Fitting a nanobody to the chaperone NapD

How does a protein grip a surface that is acidic, largely polar and already well served by water? That is the problem posed by this site on the chaperone NapD from Halomonas, where carboxylates, exposed backbone and a few nonpolar side chains lie side by side. Every structure and outcome here comes from computer predictions of the complex, and none has been measured.

The target sequence, which may be one domain of the protein: MSDQLLHIISFIVHARPEALKQTAEWITQHSIGEVMGEDAAGKLVVVAEHTDEQQLLALMDHVREQPGVIDAAFVYHEVVDALTADEPHVQEGEQ

The starting nanobody: EVQLVESGGGLVQAGGSLRLSCVASGITISGRKMAWYRQPPGNERDWVATIGRRGTKYADSVKGRFTVSRDNAKNTLYLQMNSLEPEDTATYYCWDFFNPIWGQGTLVTVSS

Computed backbone of the complex, before any changes:
């Protein structure tokens, strides 16, 4: 039986303007994160999911270590049933 | 144990098409962030494409020519490569961001 809980986080990455493209590329190409948006103020909206919450914390730490990144701050954290994560919002543990 | 097994590579003439397969075991690929990379002879591995729960992204060099997709029932990731060019010659690898272990890859050779 696979892990039953999927952790989903969203966070905002604030980076120097000249580092923004490189940071988004690193997140896309070399991490578990997905860049969902970028604003003109130099912020990236990142969503990530994993059954192991420690991998999500590690992602945020690795992002903070990228050249030109000023900060990465949580927006939300959701826990859902991993077997039904592709469906409209559902309750945990039913299966 | 997680295993990813690439196949479908071969020799093809420029302008041709190939579809690569990556059969996964030990994980369920549905919704999972996964990618294709390639390593041209004598060079570093380059990112090709990513598929996740929320969409797909492609390297500029392959956009419009390559399509990543998956068949969840077969637990298989695909890379459809059209309009192939000699510069696409490389060993192609699939990649699971959750369990970052490289497989042996599948060689694509594009002749002009």
């Amino acid at each position: 039986m696979s892990d039953q809980l999927l952790h989903i986080i969203s966070f905002i990455v604030h980076a120097r303007p000249e580092a923004l493209k490189q940071t988004a590329e690193w997140i896309t190409q070399h991490s578990i994160g997905e860049v969902m948006g970028e604003d003109a103020a130099g912020k990236l909206v990142v969503v990530a999911e994993h059954t192991d919450e420690q991998q999500l914390l590690a992602l945020m730490d690795h992002v903070r270590e990228q050249p030109g990144v000023i900060d990465a701050a949580f927006v939300y954290h959701e826990v859902v049933d991993a077997l039904t994560a592709d469906e409209p919002h559902v309750q945990e543990g039913e299966q | 144990e997680v295993q990813l097994v690439e196949s479908g590579g071969g020799l093809v003439q420029a302008g041709g098409s190939l579809r690569l397969s990556c059969v996964a075991s030990g994980i369920t690929i549905s919704g999972r962030k996964m990618a294709w990379y390639r390593q041209p002879p004598g060079n570093e591995r380059d990112w090709v494409a990513t598929i996740g729960r929320r969409g797909t992204k492609y390297a500029d060099s392959v956009k419009g020519r390559f399509t990543v997709s998956r068949d969840n029932a077969k637990n298989t990731l695909y890379l459809q490569m059209n309009s192939l060019e000699p510069e696409d010659t490389a060993t192609y690898y699939c990649w699971d961001f959750f369990n970052p272990i490289w497989g042996q890859g599948t060689l694509v050779t594009v002749s002009s």

Residues are numbered sequentially along each chain, not by an antibody scheme. The target offers a helix end (I27 to H30), a loop (S31 to G33), strands bearing E34, V35, M36, V47, E49 and H50, and another loop with A85 and D86. At the start, the binder's CDR2 sets R53 and R54 against the acids, while its CDR1 makes hydrogen bonds through S30 and K33. Its CDR3 residues F97 and F98 lie on the surface, and its framework residues Y37 and W47 meet the helix. Each variant is made from, and compared with, the best design so far.

1. What happens with G31→I in CDR1, plus G52→D and G55→D in CDR2? The variant is expected to be a weaker binder and is dropped. The glycines only graze the target, whereas both aspartates press against its like-charged E34. Binder R54 loses its contacts with E34, including the salt bridge, although binder R53 gains a hydrogen bond to the backbone of target A85. Charge repulsion is a likely cause, but the lightly touching isoleucine may also contribute.

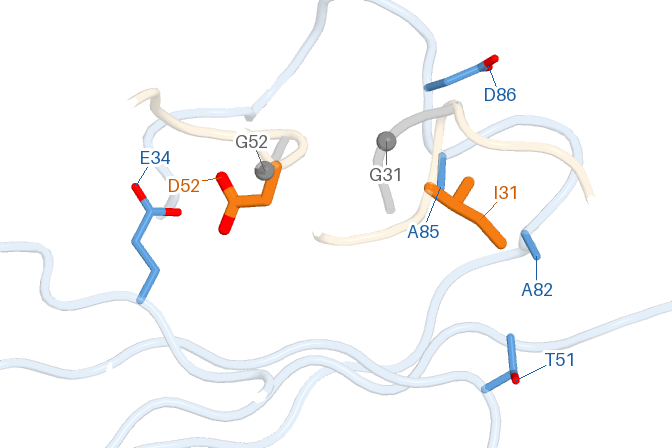
G31→I and G52→D near target E34, T51, A82, A85 and D86, with old side chains gray, new ones orange and target residues blue. Each close-up shows one of several predicted models, with close polar atoms joined by dashes; the text follows the consensus of the predictions, so the two can differ.

2. How does R53→H in CDR2 fare? A much weaker binder is expected, so arginine stays. It forms salt bridges with target E49 and D86, and with histidine the complex cannot be modelled reliably. Shorter and mostly uncharged, histidine probably cannot span those acids.

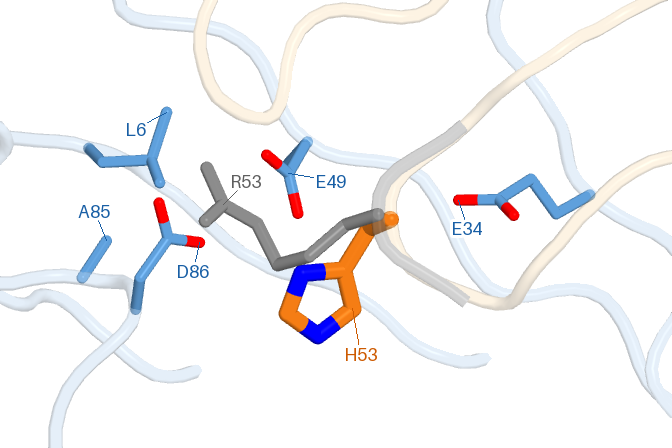
R53→H, laid onto the earlier design's pose, near target E34, E49 and D86.

3. What does S30→F do in CDR1? It is expected to make a weaker binder and is not kept. Serine's hydrogen bond to target D86 gives way to ring packing, and binder F97 loses contact with target I32. A bulky nonpolar ring may be a poor neighbour for a carboxylate and may nudge the rest of the interface.

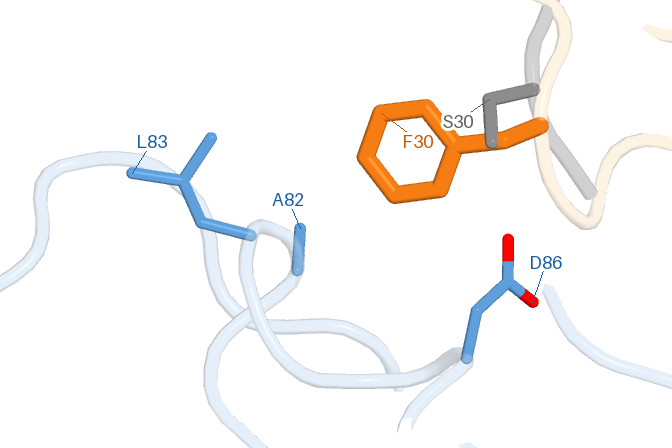
S30→F beside target A82, L83 and D86.

4. What follows from F97→W in CDR3? This variant is expected to be a far weaker binder, and phenylalanine remains. The original ring lies against target Q29, H30, S31 and I32, where the helix runs into the loop. Tryptophan yields no dependable placement, which suggests that its larger ring does not fit there.

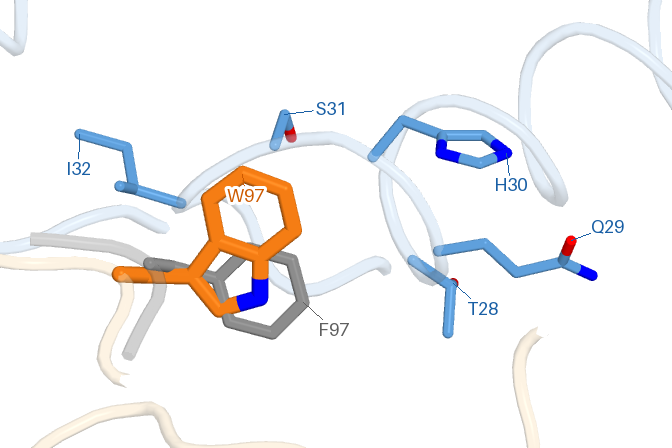
F97→W beside target T28 through I32.

5. What if R54→K and G55→R in CDR2 accompany F97→Y? The prediction is a much weaker binder, so all three are discarded. Binder R54 had paired with target E34 and E49 and rested on M36 and V47, while binder G55 skirted E34 and F97 covered the helix end. Lysine may not reproduce arginine's broad contacts, and the other changes add bulk, but without a trustworthy model the cause stays open.

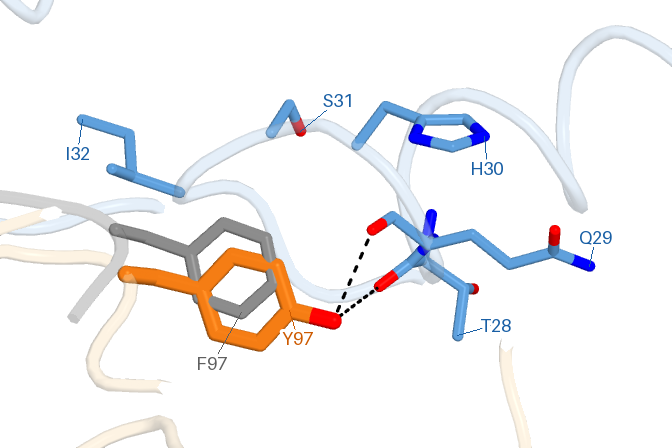
F97→Y with target T28, Q29, H30, S31 and I32.

6. How do G31→S, K33→R and G55→I act together? They are expected to give a far weaker binder and are left behind. The glycines make little contact, but binder K33 hydrogen-bonds to the backbone of target I27, T28, S31 and G33. Its compact ammonium group suits the carbonyls at a helix end, where arginine's flat, wider tip may not fit. This remains an inference, since the changes come together and the variant's position is uncertain.

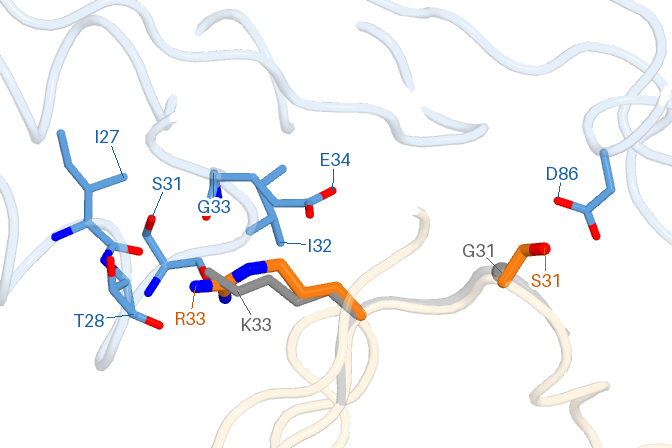
K33→R and G31→S, laid onto the earlier design's pose, near target I27, T28, S31, G33 and D86.

7. What comes of G31→K, R54→H and F98→N, one in each CDR? The variant is expected to be about as strong a binder, and the starting design stays. Binder K31 gains a hydrogen bond to the backbone of target D86, and binder R53 gains one from its backbone to target E34. Histidine keeps arginine's packing against target E34, M36 and V47 but loses the salt bridges, while asparagine gives up the ring's packing on target E49 and H50. Gains and losses plausibly cancel.

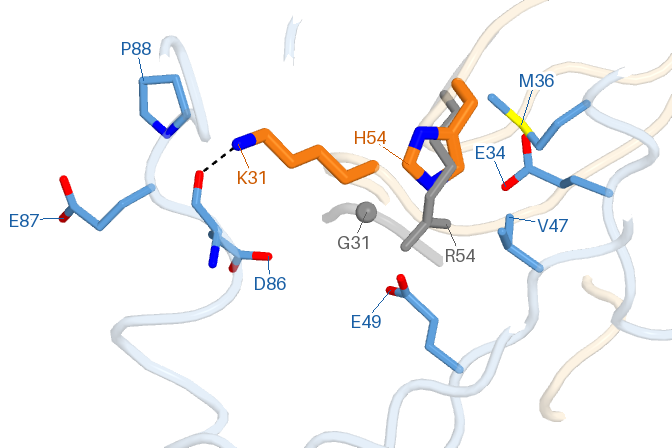
R54→H and G31→K among target E34, M36, V47, E49 and D86.

8. Where do G52→R, K57→Y and F97→L lead? A much weaker binder is predicted, and none is retained. Beforehand, binder G52 sits near target E34, binder K57 touches target T28 and hydrogen-bonds to the V35 backbone, and binder F97 covers the helix end. No convincing arrangement emerges afterwards, so crowding in CDR2 cannot be told apart from loss of the CDR3 ring.

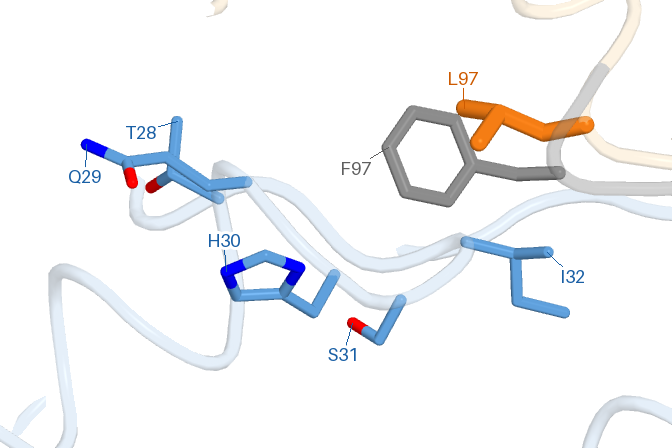
F97→L next to target T28 through I32.

9. What is the effect of S30→K? The binder is expected to be neither stronger nor weaker, so serine stays. Lysine loses the hydrogen bond to target D86 and only brushes that residue, forming no salt bridge. The bond therefore seems dispensable, which points to bulk or nonpolar character as phenylalanine's problem in variant 3.

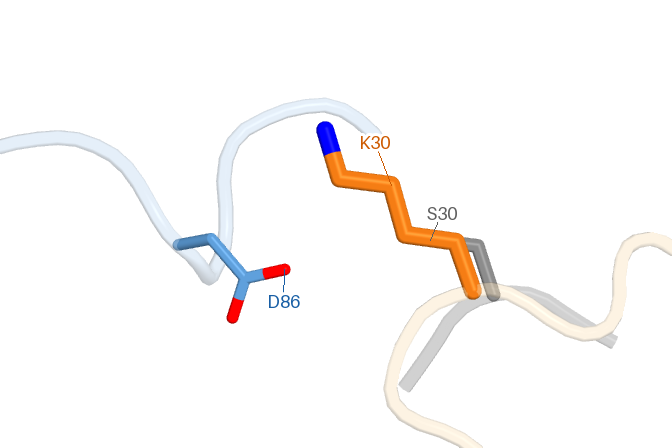
S30→K beside target D86.

10. How does the design respond to G55→A? It is expected to be a stronger binder and becomes the best design so far. Where glycine hardly met target E34, the alanine backbone now hydrogen-bonds to it, as does the backbone of binder R53. Binder F98 gains packing on target I32, while binder R54 stops packing on E34. Alanine is less flexible than glycine and may steady the loop with its backbone facing the acid.

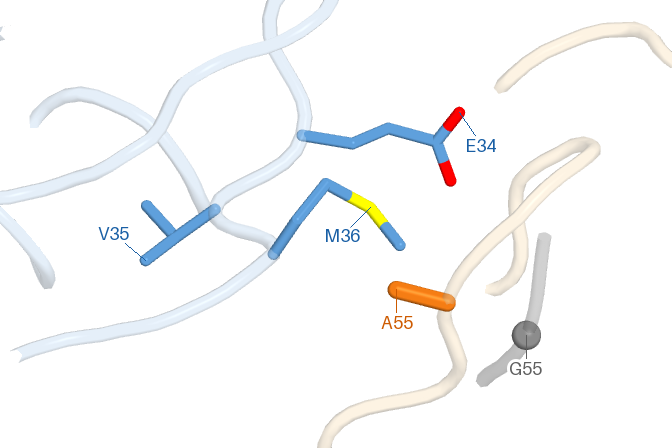
G55→A near target E34, V35 and M36.

11. With A55 in place, what does T50→S do in CDR2? An about equally strong binder is expected, and threonine is kept. Threonine only skims target T28, whereas serine hydrogen-bonds to its backbone. Binder F98 meanwhile loses its packing on target I32, perhaps offsetting the new bond.

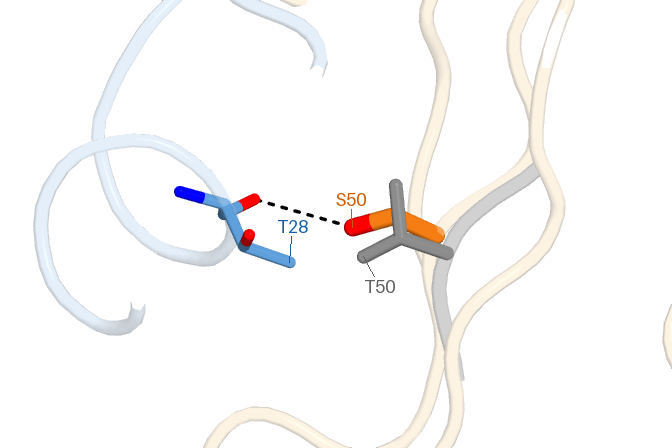
T50→S beside target T28.

12. What about S30→F, T50→E and F98→W together? The result is expected to be a far weaker binder and is set aside. Binder S30 and T50 had light contact with target D86 and T28 respectively, and binder F98 lay against target I32 and H50. The variant cannot be placed with confidence. S30→F is unfavourable alone in variant 3, but the shares of the added acid and the tryptophan are unknown.

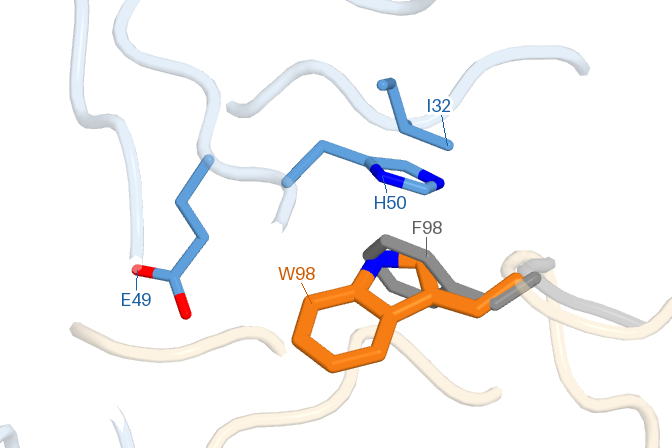
F98→W, laid onto the earlier design's pose, near target I32, E49 and H50.

13. How does R53→A turn out? It is expected to leave a much weaker binder, so R53 remains. A methyl group cannot replace the salt bridges to target E49 and D86 or the packing on E49, and no reliable complex is found. Together with histidine's result, this suggests that the position needs reach and positive charge.

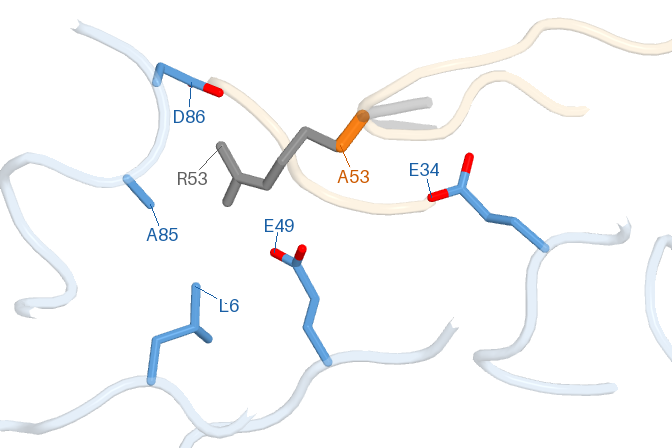
R53→A, laid onto the earlier design's pose, near target E34, E49 and D86.

14. What does S30→E bring? Expected binding strength is essentially unchanged, and the change is not adopted. Serine is only in light contact with target D86 by now, and glutamate makes no lasting contact. Either charge is tolerated here, probably because a flexible polar side chain can turn toward water.

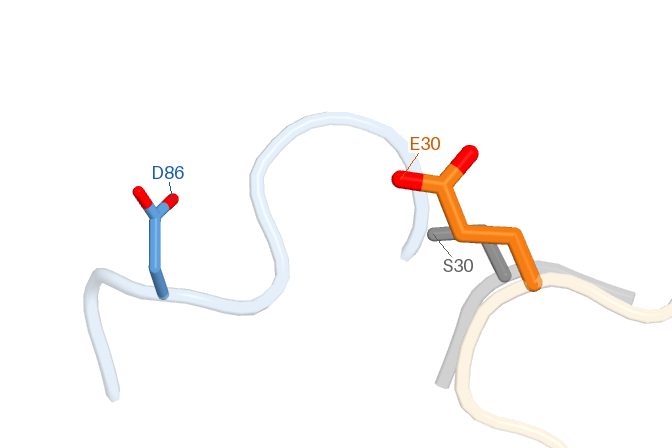
S30→E near target D86.

15. What happens with F98→Y in CDR3? A stronger binder is expected, and Y98 joins A55 in the best design so far. The ring still rests on target I32 and H50, and tyrosine adds packing on target E49 and a hydrogen bond to its backbone. The hydroxyl seems to find a polar partner without sacrificing the ring's fit.

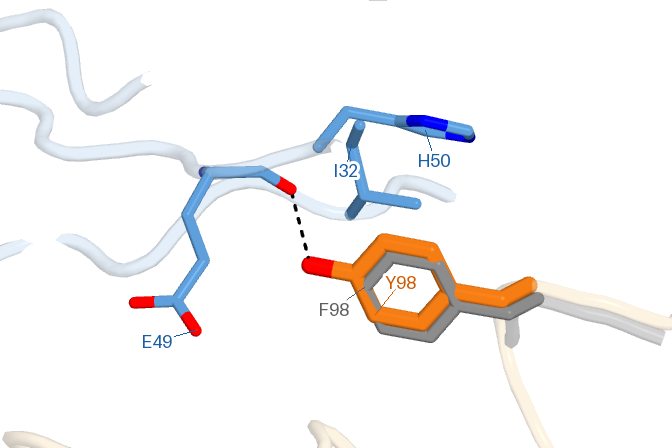
F98→Y with target I32, E49 and H50.

16. How do G52→A, A55→T and K57→N fare in CDR2? The variant is expected to be a stronger binder, and all three are kept. Binder A52 packs against target E34, which glycine only grazed. Binder T55 keeps the backbone hydrogen bond to E34, adds one from its side chain and contacts target M36. Binder N57 still touches target T28 but loses the bond to V35. Elsewhere, binder R54 regains packing on E34, R53 loses its backbone bond to that acid, and K33 no longer packs on target G33. A closer fit around E34 may explain the gain, though no single change can be credited.

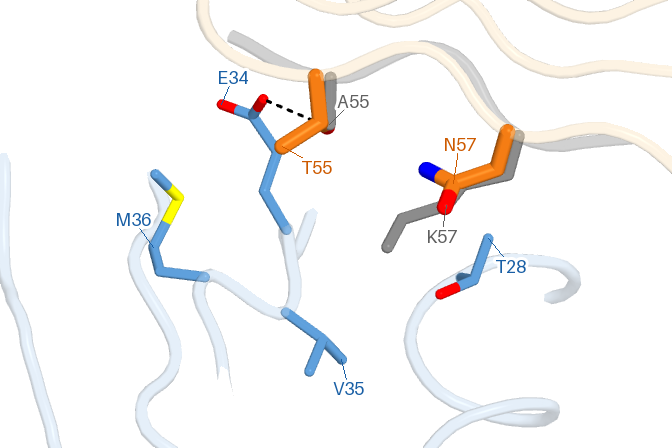
A55→T and K57→N near target T28, E34, V35 and M36.

The best design overall is variant 16, which differs from the start by G52→A, G55→T, K57→N and F98→Y. It is expected to be a far stronger binder than the starting nanobody, and its interface is predicted with confidence.

Its sequence: EVQLVESGGGLVQAGGSLRLSCVASGITISGRKMAWYRQPPGNERDWVATIARRTTNYADSVKGRFTVSRDNAKNTLYLQMNSLEPEDTATYYCWDFYNPIWGQGTLVTVSS

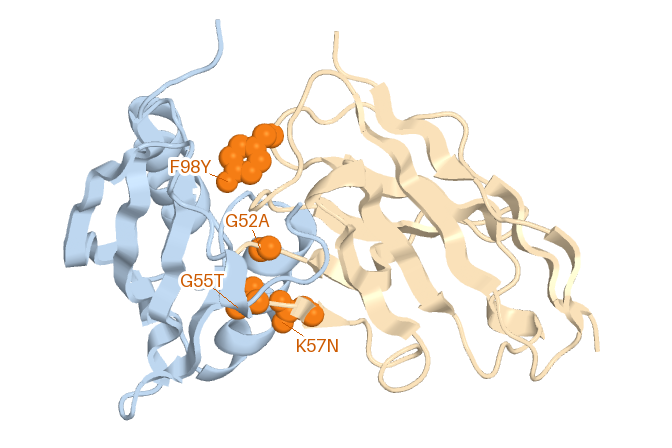
The whole final complex, with the target pale blue, the binder pale orange and the side chains that differ from the start as orange spheres.

What does this target want from a binder? The predictions favor long, positive side chains facing its acids, above all binder R53 between target E49 and D86. Binder R54 adds salt bridges and packing, although histidine is tolerated there in one combination. At the target's helix end, the models retain binder K33 and Y37 for backbone hydrogen bonds and W47 and F97 for packing. The predicted gains come with tyrosine at binder position 98 and small, uncharged residues around target E34: alanine at 55, or threonine there together with A52 and N57.

The predictions argue against shortening binder R53, enlarging F97 to tryptophan, or putting phenylalanine at position 30, which otherwise accepts serine, lysine or glutamate. With less certainty, because these changes come only in groups, they also disfavor arginine at binder position 33, tryptophan at 98, and acidic or large side chains at 52 and 55.